# Changing an antibody Fv against UPF0342 protein FC27_GL000006

The target is UPF0342 protein FC27_GL000006, from Lactobacillaceae.

Target sequence: MNIYDSANKLEQDLRASTEVSDLKLAFEAVKANDLAYKLFDKVQNEQFALQQKQMQGQEITDDDVEQMHKLTDQLQNFQEITNLMEKEKKVDSMMQELNKIISKPIAEIYQC

Its site is mostly helical and spans two stretches, N33 to K42 and K70 to E86, where hydrophobic L35, L39 and F78 lie among polar and charged residues.

The binder is an antibody Fv, starting as: VH: EVTLKESGPALVKPTQTLTLTCTFSGFSDNVEDVYFGWIRQPPGKALEWLANIYAGDRKKYNPSLKNRLTISKDTSKNQVVLTMTNMDPVDTATYYCARIKRAALAVWGQGTMVTVSS VL: DIQMTQSPSSLSASVGDRVTITCLASEDIDGWLAWYQQKPGKAPKLLIYAADYLESGVPSRFSGSGSGTDYTLTISSLQPEDFATYYCQQSFSTPWTFGGGTKVEIK

Co-folded model of the target and the binder:
Amino acid sequence: MNIYDSANKLEQDLRASTEVSDLKLAFEAVKANDLAYKLFDKVQNEQFALQQKQMQGQEITDDDVEQMHKLTDQLQNFQEITNLMEKEKKVDSMMQELNKIISKPIAEIYQC
Amino acid sequence: EVTLKESGPALVKPTQTLTLTCTFSGFSDNVEDVYFGWIRQPPGKALEWLANIYAGDRKKYNPSLKNRLTISKDTSKNQVVLTMTNMDPVDTATYYCARIKRAALAVWGQGTMVTVSS
Amino acid sequence: DIQMTQSPSSLSASVGDRVTITCLASEDIDGWLAWYQQKPGKAPKLLIYAADYLESGVPSRFSGSGSGTDYTLTISSLQPEDFATYYCQQSFSTPWTFGGGTKVEIK
């Protein structure tokens, strides 16, 4: 068994996990609500635009921050989106734990 | 389908605290995910938004009312409650509760008239 | 706070007329605009949400349009039951605010 066979098994286990399955269902519920999906997409695009601006050395202005806050405040009006965000947090927690497990033998090399 | 009915006193004296109850009914997947607002309308005048209550007990209030408002939801009783302190004759209005959906007031109660008079 | 200015404040029209009501926001509200109909002694009824989405059960003669600060409610062929006051409302930011209303009279 090589490490890539183990990685493919992990991918299959992730696909079958409750956390990823719940995330998929939550995102399908957002897509089924056209207005929720448009808001979600707009917030994601704006977050990406701000990340690109920062990576290019451009200043994030007070207007940029205020506009983002107004957009993200709209998210609370949609239960599909708040449910999606909850499921995203659970998947993120799982991925962080998996990363700790996978990286452990490398991290141990540098321990004093 | 959610239906809404407001109840509370029709007459309140100045300085008293108004408590309004909105009883909701109807079948939904999860009542904790049903959002509500309160709106008032003085006789012959335009509508004025008062407060919203969202998931996780998150609340928004009209700041022009100087923290006189408290909104709460009791899902075990199917109720949304609005409390408004220090009532004044200018607060005389019909008070409505409404279900929030898609950032709009999708279903309204019939309203209850509250008169504030000495 | 975002002010909503409706015009006209009142109008008279004949059955079958095309009626338009305008709503101007004091700042960009990104399409988070609803329209309500209110008949005397009754609660408001939602007609349009998110600027141009028709609420379920609302007749197709009602439509909304607009973006930014300028929004319009259109009744394509006025009916006798459309006698009412119409309100716009922004839900872009709190406090949520309403227009002053447009009274539509059938003549």

Binder residues are marked HC for heavy chain or LC for light chain, and numbering is sequential along each chain. Every structure and every effect on binding described here comes from calculation rather than experiment. Each step is compared with the parent sequence, the best design so far.

## LC W32H and LC F92Y

What happens if a CDR-L1 tryptophan becomes histidine while a CDR-L3 phenylalanine gains a hydroxyl? The pair is predicted to be harmful, and the parent sequence stays.

LC W32 lay against target L39, Q74 and F78, while LC F92 touched target K70 and made a backbone hydrogen bond to Q74. The variant cannot be placed reliably, so its contacts are unknown. Histidine may cover the hydrophobic patch poorly, but this step cannot separate the changes.

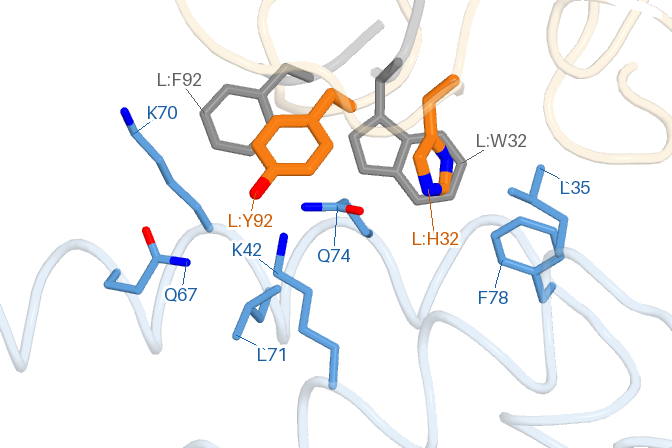
LC W32H and LC F92Y, with old side chains gray, new ones orange and target residues, including K70, Q74 and F78, blue. Here and below, any dashes link polar atoms that lie close in one sampled model; the text counts only contacts that most of the models share.

## HC R102N

Can a short, neutral amide replace a long arginine in CDR-H3? By the model, this variant is more likely to bind, and it becomes the parent sequence.

The arginine rested on target L35. Asparagine instead hydrogen-bonds to target N33 and meets F78, suggesting that a compact polar group suits these loop residues. Elsewhere, HC Y35 gains a hydrogen bond to target T82, and LC E27 loses its salt bridge to target K70.

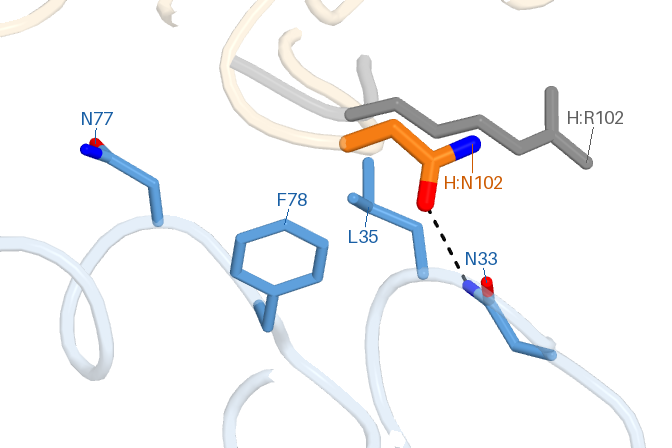
HC R102N with target N33, L35, N77 and F78.

## HC D33Y and LC F92Y

What about placing tyrosines in both CDR-H1 and CDR-L3? Together they are predicted to be helpful, and both are carried forward.

HC D33 held a negative charge near target E86, whereas tyrosine lies against that glutamate. LC Y92 still touches target K70 but lacks the backbone bond to Q74. LC Y53 gains contact with target D34, and target N77 trades HC Y35 for LC W96. Relief of repulsion may contribute, though neither change can be credited alone.

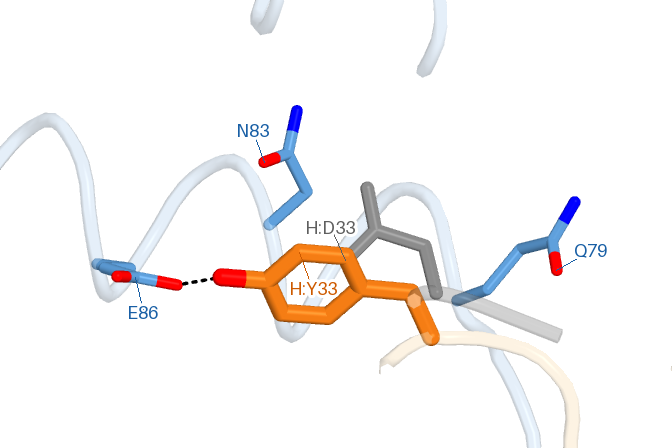
HC D33Y with target Q79, N83 and E86.

## LC Y92E

Would a negative charge serve this CDR-L3 position better? The change is predicted to be harmless, without benefit, so tyrosine stays.

The ring leaned on target K70. Glutamate might be expected to pair with that lysine, yet it only grazes target K70 and Q74, and LC Y53 loses its close fit against target D34. Nearby opposite charges do not guarantee a salt bridge.

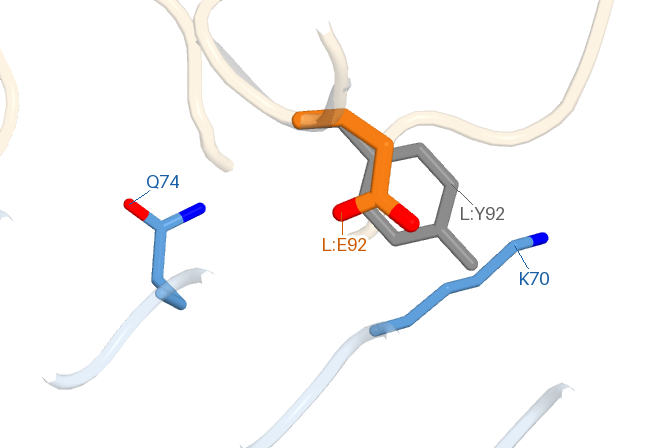
LC Y92E with target K70 and Q74.

## LC W32N and LC S91T

How does the binder fare with asparagine in CDR-L1 and threonine in CDR-L3? It is less likely to bind, by the model, and neither change is kept.

LC W32 spanned target L35, L39, Q74 and F78, while asparagine offers only a hydrogen bond to Q74. LC T91 loses serine's backbone bond to target Q74 and scarcely reaches N77. HC R58 also loses a hydrogen bond to target Q76. Both variants lacking LC W32 do worse, which points to lost hydrophobic cover, although each carries a second change.

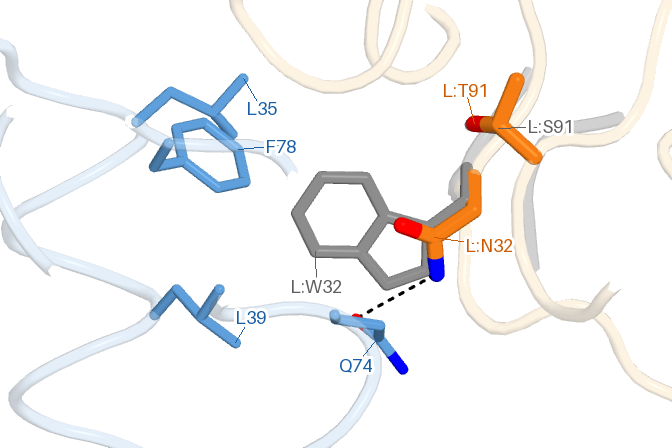
LC W32N and LC S91T with target L35, L39, Q74 and F78.

## HC A103Q

What follows when a CDR-H3 alanine grows into glutamine? The change is predicted to be harmful, so alanine remains.

Alanine fitted against target N77 and F78, and glutamine keeps only N77. Although HC Y35 gains contacts along target Q76 to F78, HC Y54 loses its contact with target Q76 and its hydrogen bond to N77. The salt bridge from LC D30 to target K42 also goes. The longer side chain probably pushes the surrounding interface out of position.

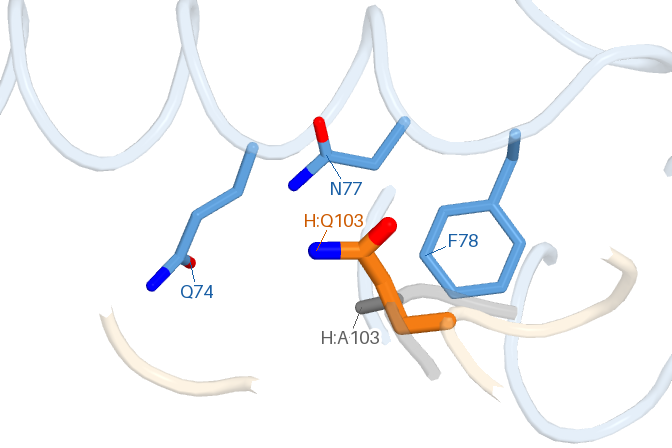
HC A103Q with target Q74, N77 and F78.

## HC Y35P

And if a CDR-H1 tyrosine gives way to proline? This is predicted to be helpful, and proline enters the parent sequence.

Tyrosine touched target Q79 and hydrogen-bonded to T82, whereas proline sits against target N77. New contacts appear around it: HC Y33 with target N83, HC A55 with target T82, and HC I100 with target N77. A small, rigid residue may let the heavy-chain loops settle closer, outweighing the lost bond.

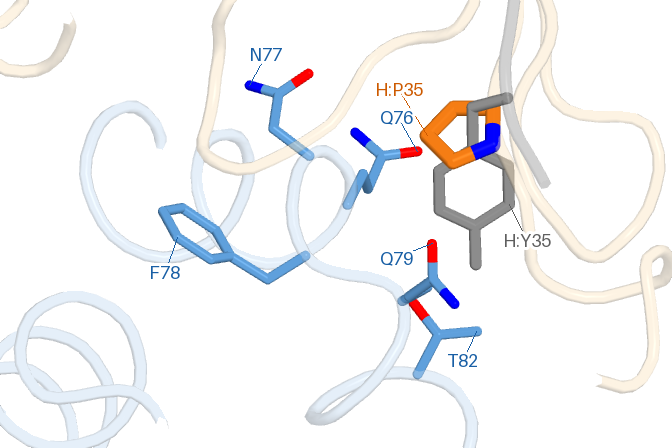
HC Y35P with target Q76, N77, F78, Q79 and T82.

## HC R99K

Does it matter which positive residue occupies this CDR-H3 position? Lysine is about as likely to bind, by the model, and arginine is retained.

Arginine hydrogen-bonded to target Q79, which the shorter lysine hardly reaches. HC R58 also fits less closely against target Q76. The bond to Q79 seems to contribute little.

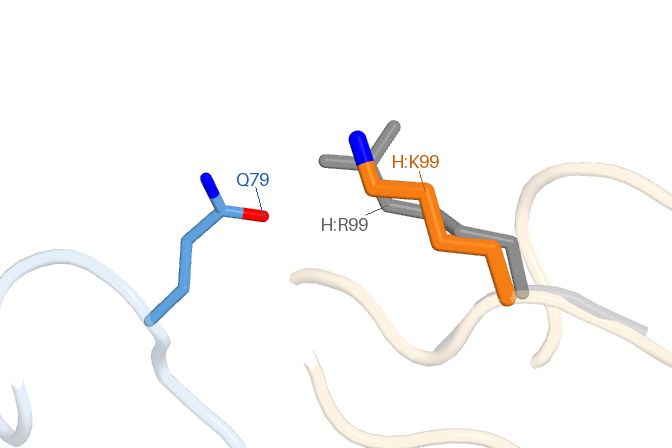
HC R99K with target Q79.

## HC R58Y and LC Y53I

What comes of adding a tyrosine to CDR-H2 while replacing one in CDR-L2 with isoleucine? The predicted effect is neutral, leaving the parent sequence unchanged.

HC Y58 stays against target Q76 but moves its hydrogen bond from Q76 to D73. LC I53 gives up tyrosine's bonds to target D34 and K38 and only brushes L35. A backbone bond between HC N102 and target N77 disappears too. Either the gain offsets the losses or these bonds matter little, and the contacts cannot tell us which.

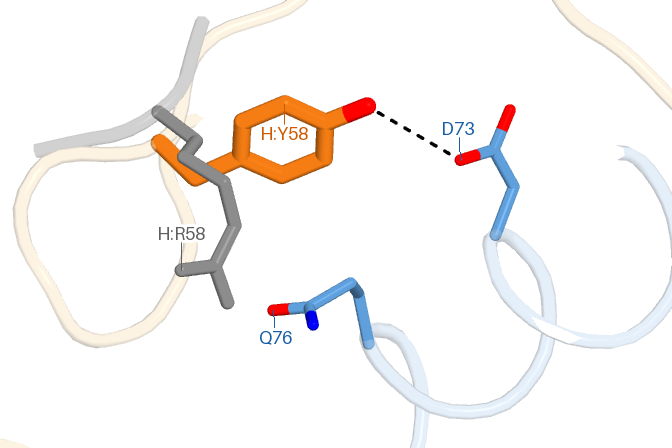
HC R58Y with target D73 and Q76.

## HC A55N

What does an amide do in place of a CDR-H2 alanine? It is predicted to be harmless but is not adopted.

Both residues touch target T82, and asparagine finds no hydrogen bond there. HC R58 meanwhile lets go of target Q76, suggesting that this interaction is dispensable.

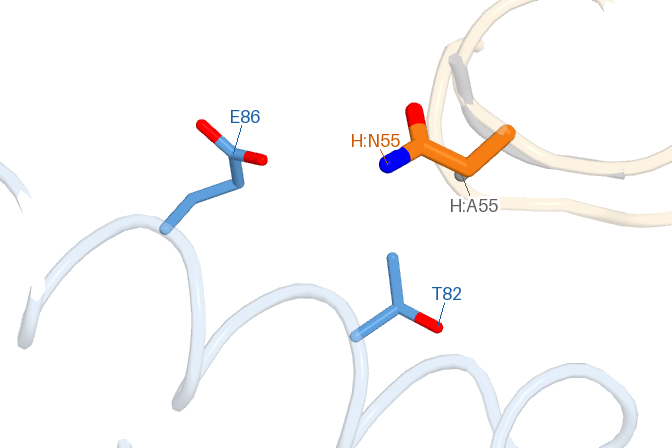
HC A55N with target T82 and E86.

## HC A103S

How does serine compare with the alanine in CDR-H3? By the model, binding is about equally likely, so alanine stays.

Serine preserves the contacts with target N77 and F78, including a backbone bond to N77, and adds hydrogen bonds to Q74 and N77. HC Y33 loses contact with target T82. Unlike glutamine, serine appears small enough to fit, but its new bonds may only repay the cost of removing water from the hydroxyl.

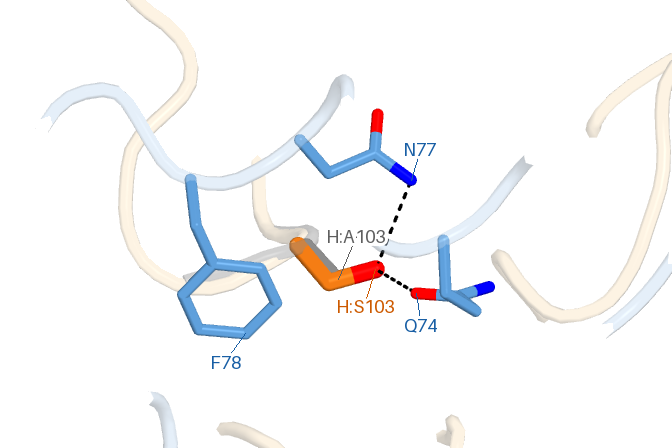
HC A103S with target Q74, N77 and F78.

## LC Y92G

What if this CDR-L3 side chain is removed altogether? Glycine is predicted to be harmless, and the parent sequence stands.

The contact with target K70 vanishes, leaving a faint touch on Q74, while HC N102 picks up target L35. With glutamate and glycine both tolerated, this ring seems to carry little of the interface.

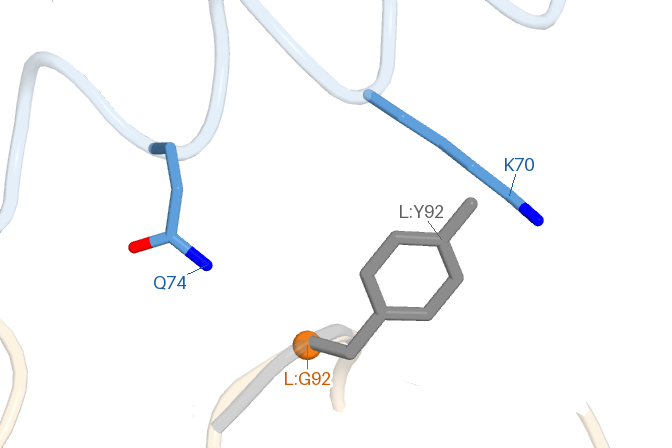
LC Y92G with target K70 and Q74.

## HC Y33D and LC W96Y

What happens when aspartate returns to CDR-H1 and a CDR-L3 tryptophan becomes tyrosine? The pair makes no clear predicted difference and is not kept.

HC D33 holds on to target T82 but loses the ring's contacts with N83 and E86, again bringing like charges together. LC Y96 leaves target N77 and just skims D73, and HC Y54 also loses target N77. New hydrogen bonds, from the HC N30 backbone to target Q79 and from LC S93 to target K70, may compensate. Any repulsion from target E86 is evidently tolerable in this setting.

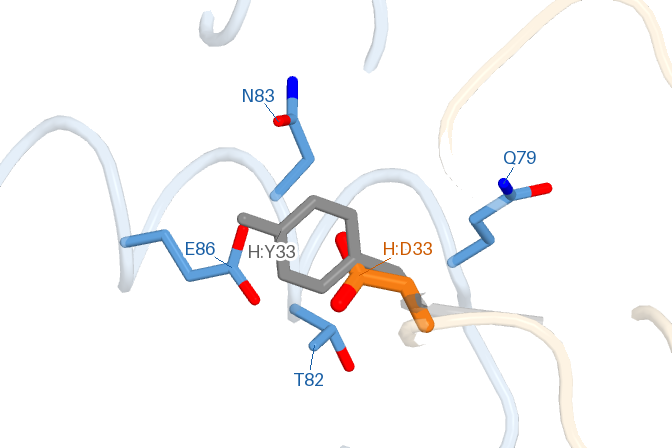
HC Y33D with target Q79, T82, N83 and E86.

## HC Y54W

Does a larger aromatic ring in CDR-H2 alter the picture? The variant is no more or less likely to bind, by the model, and tyrosine remains.

Tryptophan keeps the contact with target Q76 and the hydrogen bond to N77, though it lies less closely against N77. The salt bridge from HC K60 to target D73 and the backbone bond from HC A103 to target N77 are lost, while LC Y92 gains a backbone bond to target Q74. Either ring seems adequate, perhaps because both can donate a hydrogen bond.

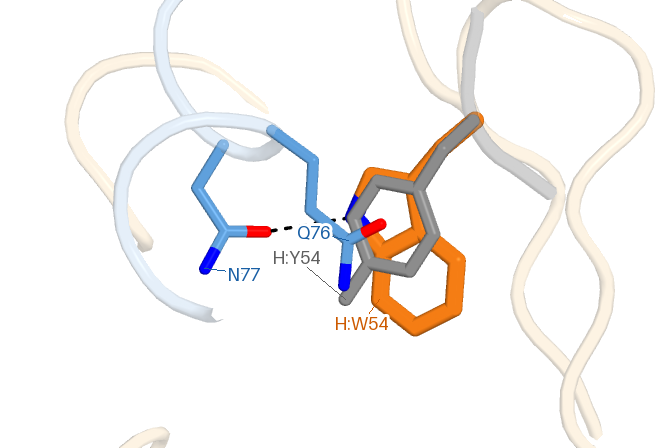
HC Y54W with target Q76 and N77.

## HC Y33N and HC V34L

What do asparagine and leucine bring side by side in CDR-H1? They are predicted to be harmless, with no gain, and neither is adopted.

HC Y33 covered target T82, N83 and E86, while asparagine keeps T82 and hydrogen-bonds to E86. HC L34 rests on target Q79, which valine hardly reached. These new contacts plausibly make up for the missing ring.

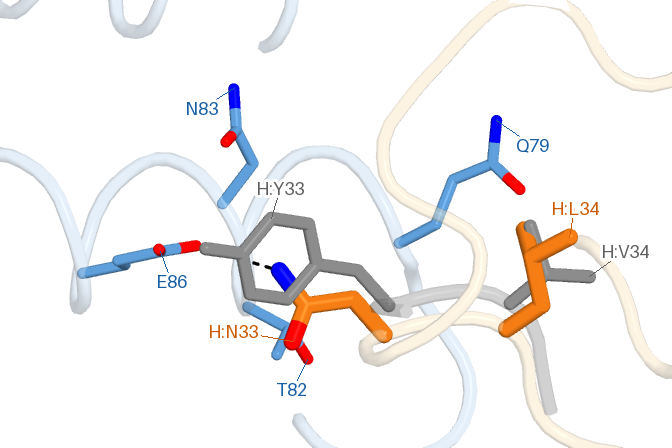
HC Y33N and HC V34L with target Q79, T82, N83 and E86.

## HC D33Y, HC Y35P, HC R102N and LC F92Y together

The best design overall carries these changes and, by the model, is far more likely to bind than the start, with a confidently predicted interface.

Final sequence: VH: EVTLKESGPALVKPTQTLTLTCTFSGFSDNVEYVPFGWIRQPPGKALEWLANIYAGDRKKYNPSLKNRLTISKDTSKNQVVLTMTNMDPVDTATYYCARIKNAALAVWGQGTMVTVSS VL: DIQMTQSPSSLSASVGDRVTITCLASEDIDGWLAWYQQKPGKAPKLLIYAADYLESGVPSRFSGSGSGTDYTLTISSLQPEDFATYYCQQSYSTPWTFGGGTKVEIK

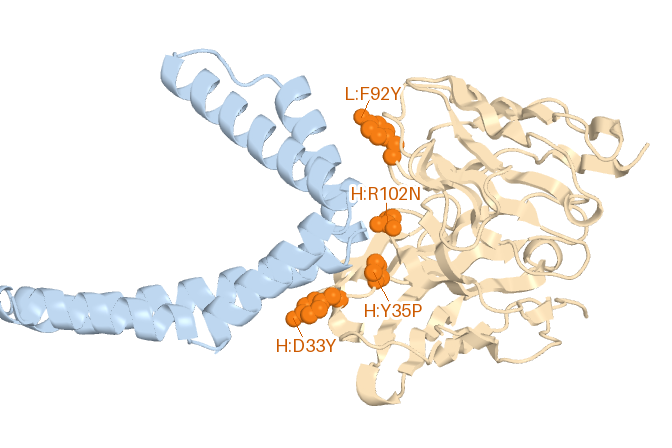
The whole final complex, with the target pale blue, the binder pale orange and side chains that differ from the start as orange spheres.

So what does this target want from a binder? The predictions favor a broad aromatic side chain, LC W32, over target L35, L39 and F78, although it was never changed alone. Around target N77 and F78 they favor compact residues: proline at HC 35, asparagine at HC 102, and alanine or serine at HC 103. Beside target Q76 and N77, either tyrosine or tryptophan serves at HC 54.

Near target E86, tyrosine at HC 33 is a reasonable choice, though asparagine and even aspartate match it when paired with other changes. LC 92 accepts very different side chains, and HC 55 and HC 99 tolerate the alternatives tried.

The predictions argue against smaller polar residues at LC 32 and a long side chain at HC 103. They also caution against choosing a change merely because it adds hydrogen bonds, since fit around target N77 and F78 appears to matter more.